# Side-chain swaps in a minibinder against a Deinococcus autotransporter

The target is an autotransporter outer membrane beta-barrel domain-containing protein from Deinococcus.

Target sequence: MRTNGLDAHVGSALLPIPFIGTVGIEAGAATSSAAGGLSEVRAGGTLRDLNLPFTGTDAFLSGGLAYHTAGNTNSGVGIYLEGGLRGPLVGPLGWRASVKTDTKSGLSAGAGLEVRF

Starting minibinder: HHHDDAGPGEVSIHIYYYGESDRDVHIILRAMLDFVRYVKRRVKRRKAHVKKELKHASPDERKELEIQLKALDALEEWLSVMEEVLEEMLASL

Predicted complex (target, then binder):
């Protein structure tokens, strides 16, 4: 079954590692029409600033634990992984596009905005 | 440059689309696994470089290199968990 939803997260950078990227943490939540509302909450680590040359765009990975709500067919705790690209738009505003998967739900893809500060 | 764009905090909102095509799922999971493996190789190479630098490090340099090495070890473990999850998901298709 195909569905759509909203996803939001807050994150923080913790430690830049030369020639690799910046390690951080995040926490987030998502809704889906199939769950009839809140479908997921998650917390995990991030690796970002995997820069692509000549684009101003960077790649990122995120992963950790996700709880899938009882409104899902596969409710419970799973391991999530997200990967994608981020880039600038104007000032503190940027764009984000990614795919996300985990051990309890299928694969999703999404795009949106993020505010950096 | 990246510290201005990638400041300490962020809030993100995006719309996602959930798909169930078996062919598309396999292709995307394979691509994710390849990317995780690529990053893991970079981490391993960086670890080797830091270990080499530690052999000749001054007392001032040693503390920072040891912090980097601990972070790289943790990152490698994190990536290995991600790799394992993706391998299991691909095997179950």
């Amino acid at each position: 079954m195909r569905t759509n939803g909203l996803d939001a997260h807050v994150g923080s950078a913790l430690l830049p590692i030369p020639f690799i990227g910046t390690v951080g943490i995040e926490a987030g939540a998502a809704t889906s029409s199939a769950a009839g509302g809140l479908s997921e909450v998650r917390a995990g680590g991030t690796l970002r600033d995997l820069n692509l040359p000549f684009t101003g765009t960077d790649a990122f990975l995120s992963g950790g634990l996700a709880y899938h709500t009882a409104g899902n067919t596969n409710s419970g705790v799973g391991i999530y992984l997200e990967g994608g690209l981020r880039g600038p738009l104007v000032g503190p505003l940027g764009w984000r596009a990614s795919v996300k998967t985990d051990t309890k739900s299928g694969l999703s893809a999404g795009a949106g905005l993020e505010v950096r500060f | 440059h990246h510290h201005d764009d990638a400041g300490p905090g962020e809030v993100s909102i995006h719309i996602y689309y959930y798909g169930e095509s078996d062919r598309d799922v396999h292709i995307i999971l394979r691509a994710m696994l390849d990317f995780v493996r690529y990053v893991k190789r970079r981490v391993k190479r960086r670890k080797a470089h830091v270990k080499k630098e530690l052999k000749h490090a001054s007392p001032d340099e040693r503390k920072e290199l040891e912090i980097q090495l601990k972070a790289l070890d943790a990152l490698e473990e994190w990536l290995s968990v991600m790799e394992e999850v993706l391998e299991e998901m691909l095997a179950s298709l």

All structures and effects described here are computed predictions, not measurements, and real binding may differ.

## The strand and the second helix

Against the parent sequence, at first the starting design, Tyr16Asn/Gln68Met is predicted to tie on binding. On the binder's strand, Asn16 keeps the backbone hydrogen bond to target Gly5 and replaces the ring's packing on target Asp7 and Ser108 with a hydrogen bond to Asp7. In the second helix, position 68 shifts from target Pro18 to Ile17. Each swap trades one contact for another, and neither is kept.

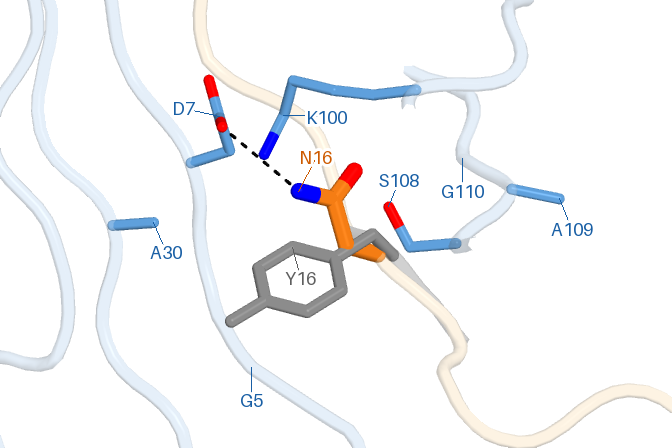
Tyr16Asn near target Gly5, Asp7 and Ser108, with the old side chain gray, the new one orange and target residues blue. Dashes in these pictures mark polar contacts in a single prediction; the text follows the consensus of the predictions, so the two can differ.

My guess from the model is that Asp5Glu/Leu86Val leaves binding unchanged. Binder position 5, in the N-terminal loop, has no lasting contact with either side chain. In the second helix, the shorter Val86 only grazes target Leu81, which leucine packs against, so a little slack seems tolerable here. The parent sequence stays.

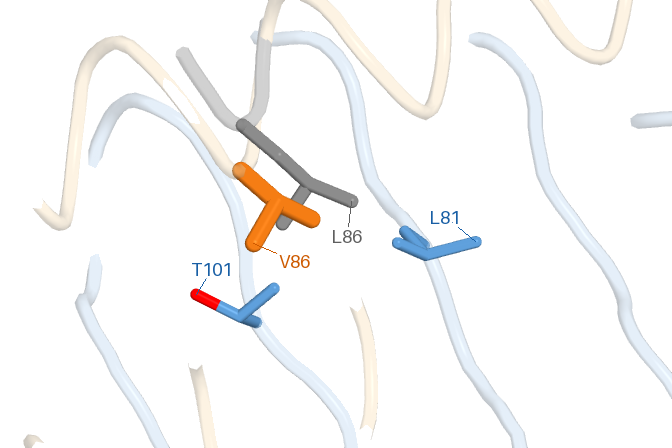
Leu86Val beside target Leu81 and Thr101.

## The N-terminal loop and the helices

Once Gly7Tyr/Arg46Ile is introduced, the predicted interaction weakens sharply. Binder Gly7 hydrogen-bonds through its backbone to target Arg48; tyrosine loses that bond and lies against target Arg116 and Phe117. In the first helix, Ile46 still touches target Ile20 but no longer reaches Phe19. The loop may need glycine's flexibility, or the helix arginine's length, but this step cannot separate them. Both swaps are dropped.

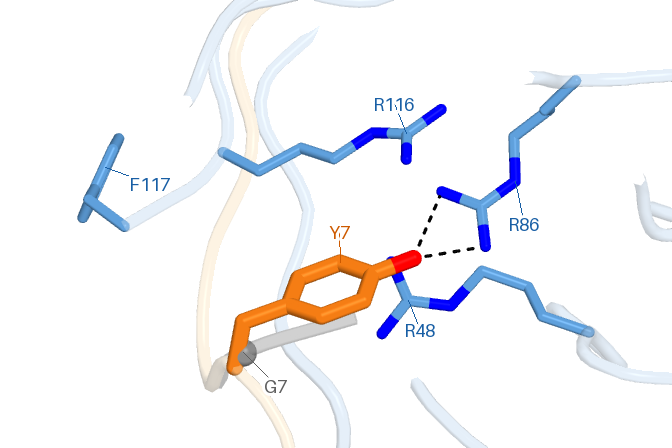
Gly7Tyr among target Arg48, Arg86, Arg116 and Phe117.

As far as binding the target goes, His3Tyr/Leu29Arg is predicted to be beneficial. Binder His3 has no stable partner, whereas Tyr3 packs against target Gly87, Pro88, Gly94 and Arg116, hydrogen-bonds to Glu114 and makes a backbone bond with Gly91. Glycines leave a flat surface for a ring, which plausibly anchors the loose loop. In the first helix, Arg29 retains leucine's packing on target Thr101 and adds hydrogen bonds to it and to the Ser105 backbone. Either swap could contribute, and both enter the parent sequence.

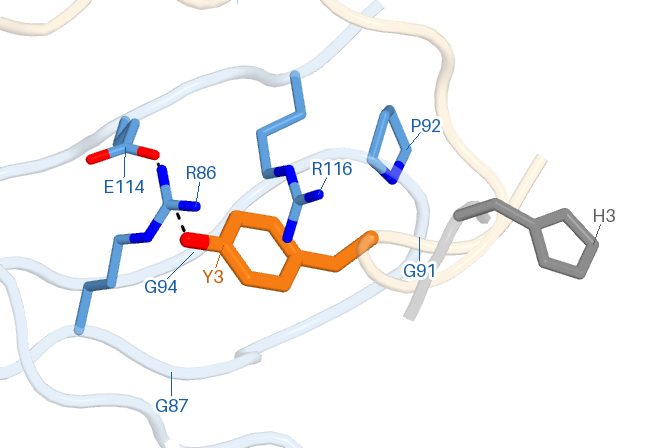
His3Tyr near target Gly87, Gly91, Gly94, Glu114 and Arg116, with the old binder overlaid on the new pose.

Against the new parent sequence, Arg29Phe/Arg42Gln likely loses on predicted binding. Binder Phe29 rests on target Thr101 and Leu107 but cannot make arginine's hydrogen bonds. Further along the first helix, Gln42 gives up the bond to the target's Phe19 backbone, and binder Arg46 slips off that residue too. Lost polar contacts may explain the result, and the pair is discarded.

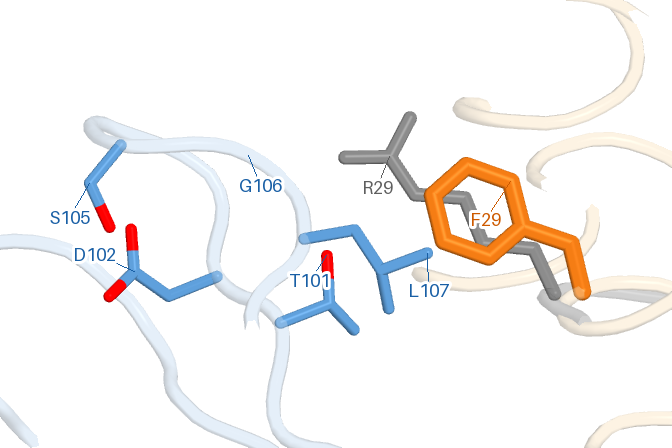
Arg29Phe beside target Thr101, Ser105 and Leu107.

My guess is that Ile13Phe/Arg42Leu leaves modelled binding unchanged. Binder Phe13 preserves the strand's backbone bond to target Leu113 and adds packing on Ala8. Leu42, like glutamine, loses the bond to target Phe19. Unless Phe13 compensates, that bond is dispensable, which points toward position 29 as the previous step's problem. Neither swap is adopted.

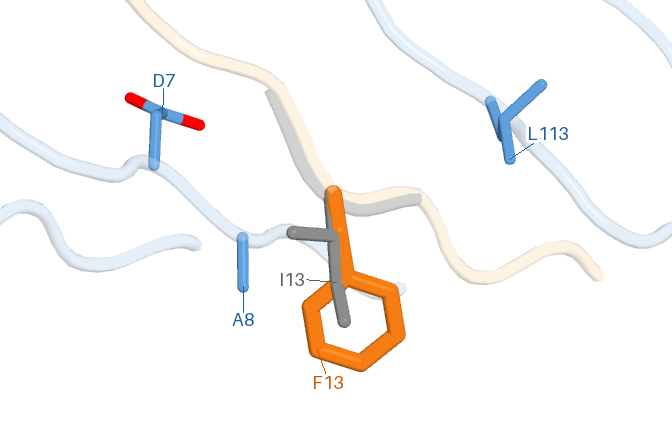
Ile13Phe near target Asp7, Ala8 and Leu113.

With Arg29Trp/Leu86Phe in place, the interaction is expected to weaken. Binder Trp29 still packs on and hydrogen-bonds to target Thr101, but not Ser105. Phe86 spreads from target Leu81 onto Tyr80, Thr101 and Asp102, while binder Met89 loses target Thr101 and binder Trp78 loses target Thr46. The bulky rings may crowd the patch where both helices meet the target, so extra contacts need not mean a better fit. The parent sequence is retained.

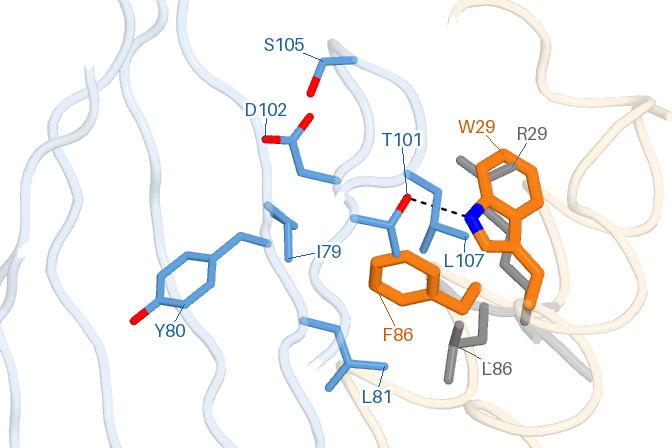
Arg29Trp/Leu86Phe around target Tyr80, Leu81, Thr101, Asp102 and Ser105.

For binding the target, Pro8Glu/Leu79Lys is predicted to be detrimental. In the binder's loop, Glu8 keeps the backbone bond to target Ala13 and gains one to Phe117, but loses proline's packing on Ala13 and the bond to Arg48. In the second helix, Lys79 presses against target Leu47 and Leu61, where leucine only brushes Leu61, and binder Trp78 loses target Leu61 and Ser62. A charge on this greasy surface is a plausible cost. Both swaps are set aside.

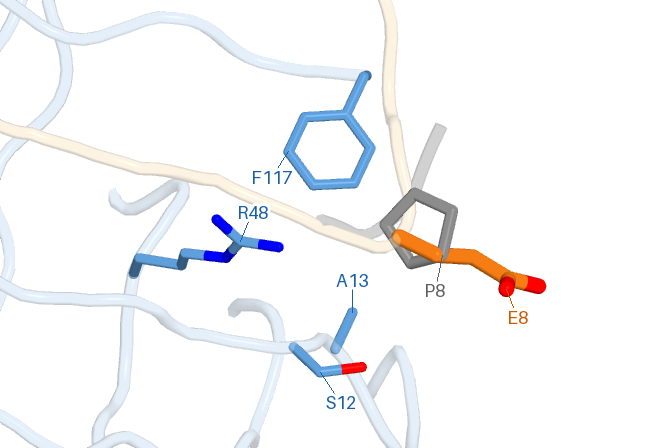
Pro8Glu near target Ala13, Arg48 and Phe117.

## Along the paired strand

Compared with the parent sequence, His1Asp/Ile15Val is expected to tie on binding. Neither residue at the binder's tip settles on the target. Val15, beta-branched like isoleucine and well suited to a strand, keeps the backbone bond to target Ala111. Nothing is carried forward.

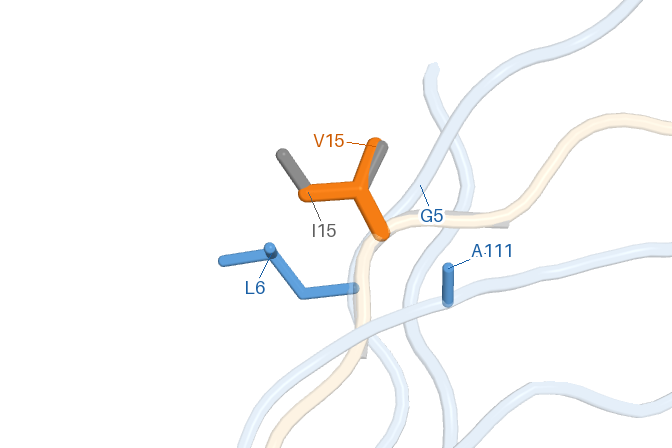
Ile15Val beside target Gly5, Leu6 and Ala111.

My reading of the prediction is that Pro8Lys/Ser12Asn leaves binding as it is. Binder Lys8 changes contacts just as Glu8 does, hinting that Lys79 caused the earlier loss. Asn12 keeps its backbone pairing with target His9, trades serine's additional bond to His9 for one to the Leu113 backbone, and packs on Arg96. Binder Glu10 meanwhile loses its salt bridge to target Arg96. Gains and losses may cancel, and the parent sequence stands.

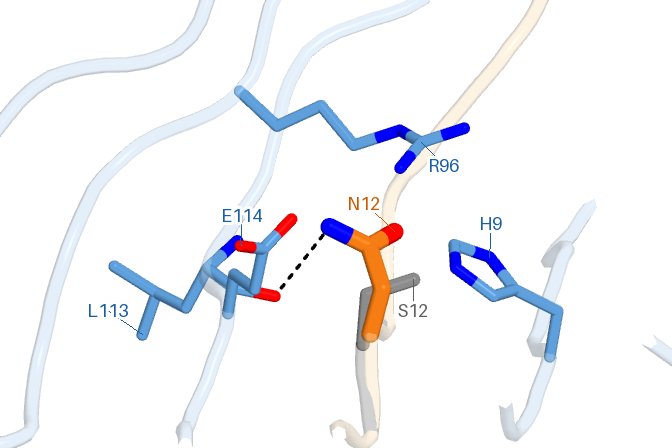
Ser12Asn among target His9, Arg96, Leu113 and Glu114.

Once Ser12Asn/Leu72Phe is introduced, the modelled interaction weakens. Binder Asn12 makes the same contacts as in the preceding tie, so suspicion falls on the second helix. There Phe72 packs on target Ile17 as leucine does, but nearby binder Gln68 loses target Pro18, perhaps because the ring takes too much room. The pair is left behind.

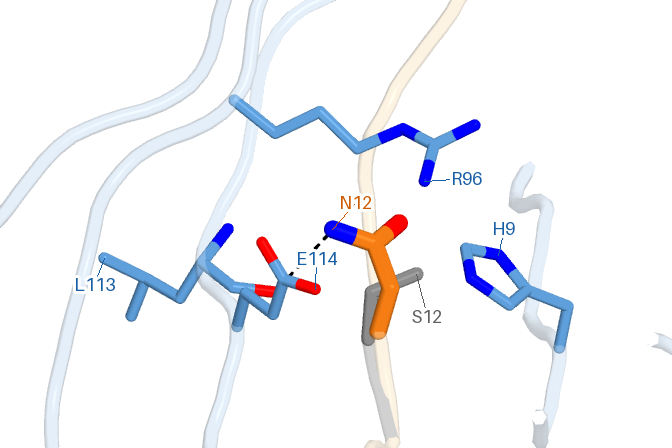
Ser12Asn with target His9, Arg96, Leu113 and Glu114.

As far as predicted binding goes, Tyr16His/Tyr17Glu is beneficial. Both binder positions keep their backbone bonds, to target Gly5 and Ala109 respectively. His16 gives up tyrosine's contacts with target Leu6, Ala30 and Thr31, packs on Lys100, Ala109 and Gly110, and hydrogen-bonds to Ser108. Glu17 exchanges packing on target Asn4 for a salt bridge with Arg2. Better polar matching probably helps, though the credit cannot be divided. Binder Arg29 loses its bond to target Ser105, which therefore seems inessential. Both swaps join the parent sequence.

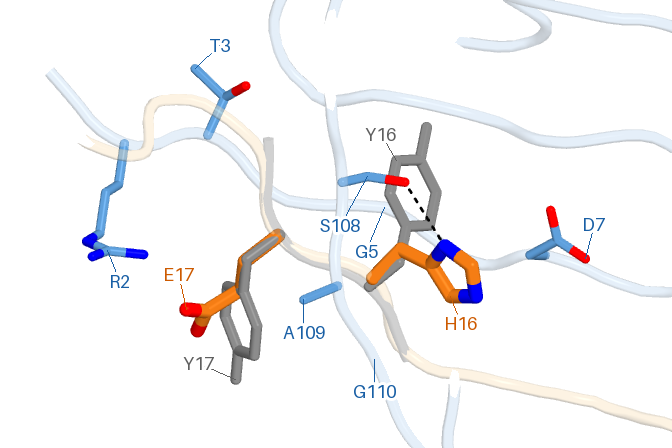
Tyr16His/Tyr17Glu near target Arg2, Gly5, Asp7, Ser108 and Ala109.

## The strand's flanking loops and the helical face

Against this updated parent sequence, Asp4Gly/Glu20His likely ties on predicted binding. Binder Asp4 only skims target Arg116, so glycine sacrifices little. In the loop after the strand, His20 keeps the packing on target Leu107 and also touches Arg2. Binder Asp24 gains a salt bridge to target Arg2, but binder Val25 loses target Leu107. The swaps are not kept.

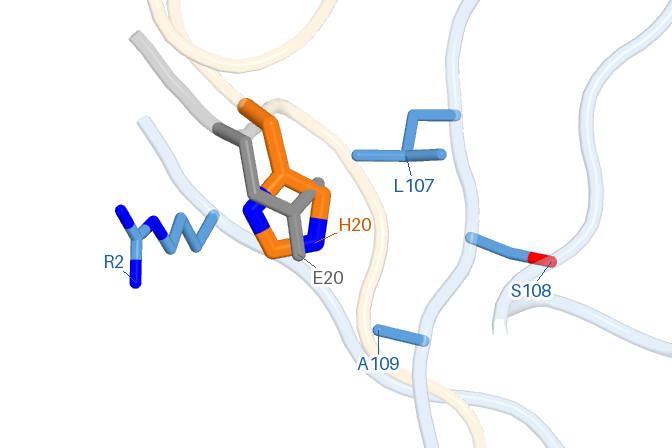
Glu20His beside target Arg2 and Leu107.

My guess from the model is that Asp5Asn/Ile15Val has no effect on binding. Binder position 5 again lacks a steady partner, so its charge seems unimportant, and Val15 again maintains the backbone bond to target Ala111. The parent sequence carries on.

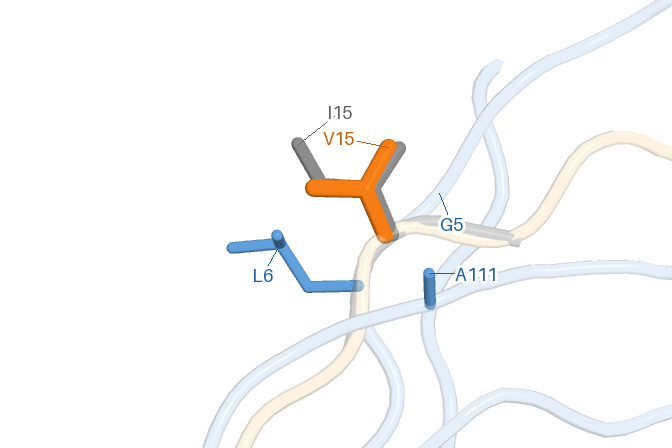
Ile15Val near target Gly5, Leu6 and Ala111.

Once Glu20Asn/Trp78Gln is introduced, the interaction is predicted to weaken greatly. Binder Asn20 still packs on target Leu107. In the second helix, however, Trp78 covers target Gly45, Thr46, Leu61, Ser62 and Gly63 and hydrogen-bonds to the Gly63 backbone, and glutamine holds none of these contacts. Since position 20 tolerates histidine, the likelier cause is losing the broad indole that fills this shallow, glycine-lined surface. Both swaps are rejected.

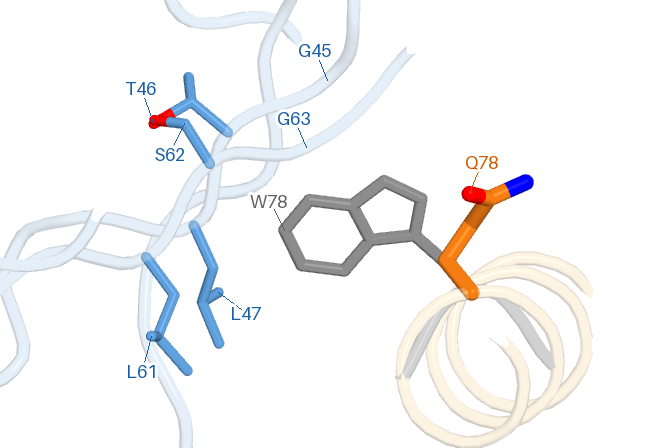
Trp78Gln over target Gly45, Thr46, Leu61, Ser62 and Gly63.

## Charge and size on the strand

For binding the target, Pro8Met/Glu10Arg is expected to be detrimental. Binder Glu10 forms salt bridges with target Arg48, Arg86 and Arg96, despite lying near Glu114. Arg10 pairs with Glu114 instead, but faces like charges at Arg86 and Arg96 and loses the backbone bond to target Gly11. Met8 loses its hold on target Ala13 and Arg48. Repulsion and a looser loop may both contribute, and neither swap is kept.

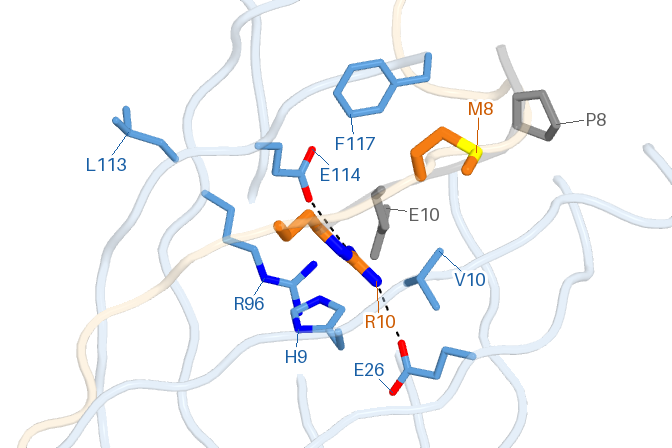
Pro8Met/Glu10Arg near target His9, Arg96, Glu114 and Phe117, with the old binder overlaid on the new pose.

Against the parent sequence, Ile13Val/Ile15Val is predicted to tie on binding. The binder's backbone bonds to target Leu113 and Ala111 both survive. These positions appear to work mainly through the main chain, so slightly smaller hydrophobic side chains serve equally well. The isoleucines stay.

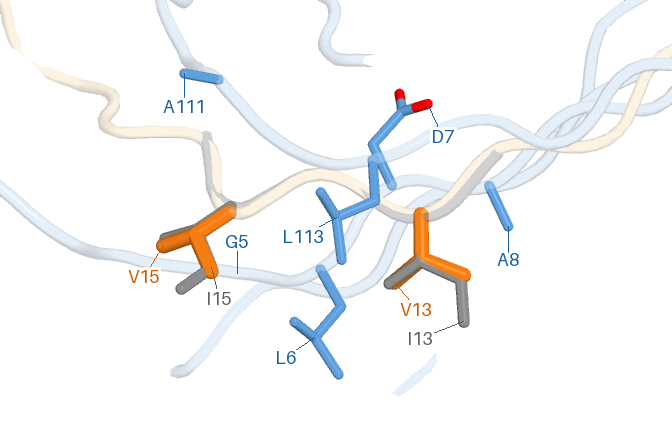
Ile13Val/Ile15Val beside target Leu6, Ala8, Ala111 and Leu113.

My guess is that Glu10Lys/Ile15Glu weakens modelled binding. Binder Lys10 touches target Glu114 but forfeits the salt bridges and sits near the positive Arg96. Glu15 loses the backbone bond to target Ala111 that valine preserves. Either the reversed charge or the disturbed strand pairing could be responsible, and the parent sequence is unchanged.

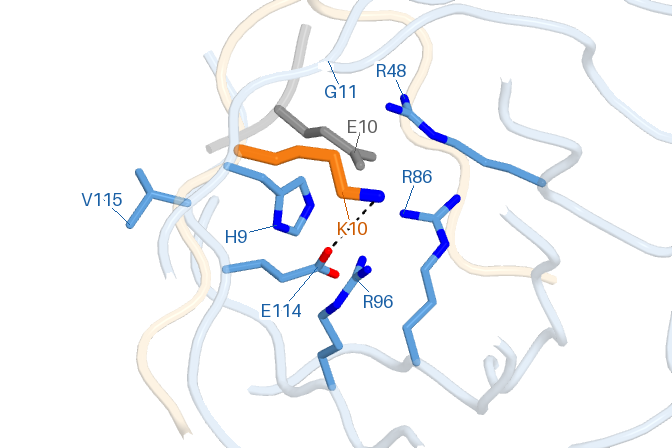
Glu10Lys among target Arg48, Arg86, Arg96 and Glu114.

With Glu10Arg/Glu17His introduced, the predicted interaction weakens. Binder Arg10 again bridges to target Glu114, this time close to the like charges of Arg48, Arg86 and Arg116. His17 loses both the salt bridge to target Arg2 and the backbone bond to Ala109. Every positive residue tried at position 10 accompanies a loss, consistent with repulsion, although none is tested alone. These swaps are dropped.

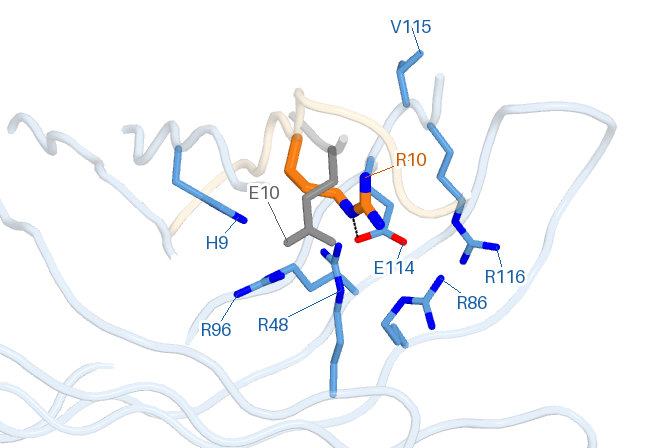
Glu10Arg among target Arg48, Arg86, Glu114 and Arg116.

## The interface as a whole

The best design carries His3Tyr/Tyr16His/Tyr17Glu/Leu29Arg. It is predicted to bind better than the starting design, with a confidently modelled interface.

Final minibinder: HHYDDAGPGEVSIHIHEYGESDRDVHIIRRAMLDFVRYVKRRVKRRKAHVKKELKHASPDERKELEIQLKALDALEEWLSVMEEVLEEMLASL

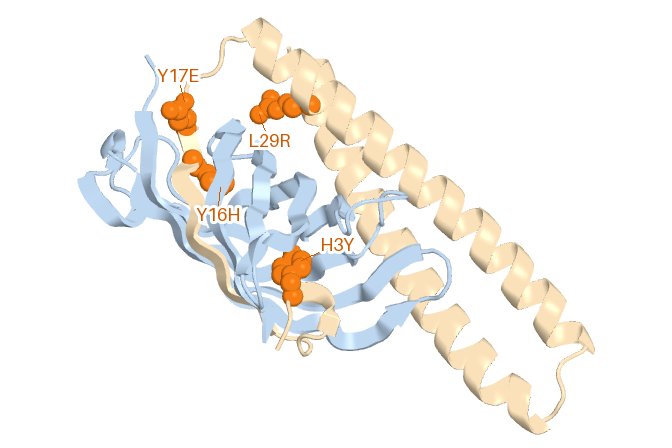
The whole final complex, with the target pale blue, the binder pale orange and the side chains that differ from the start as orange spheres.

The predictions favor a binder strand, residues 9 to 18, that pairs through its backbone with both ends of the target chain. Position 10 suits an acid facing target Arg48, Arg86 and Arg96. Histidine at 16, by target Ser108, and glutamate at 17, by target Arg2, are favored together, while 13 and 15 accept isoleucine or valine. In the N-terminal loop, the favored designs have Tyr3 lying on the target's Gly87 to Gly94 stretch and keep Gly7. Binder positions 1, 4 and 5 seem to matter little.

On the helices, the predictions favor Trp78 over target Gly45 and Gly63, Arg29 bonding to target Thr101, and Arg46 reaching target Phe19. Around them, hydrophobic binder residues such as Met32, Phe35, Leu72, Met82 and Leu86 cover target Ile17, Leu50, Leu61 and Leu81.

Although these swaps are only tested in pairs, the predictions argue against a positive charge at binder position 10, charges at 15 or 79, and bulky rings at 7, 29, 72 or 86. The largest predicted losses accompany Gly7Tyr/Arg46Ile and the removal of Trp78, so those residues are the safest to leave alone.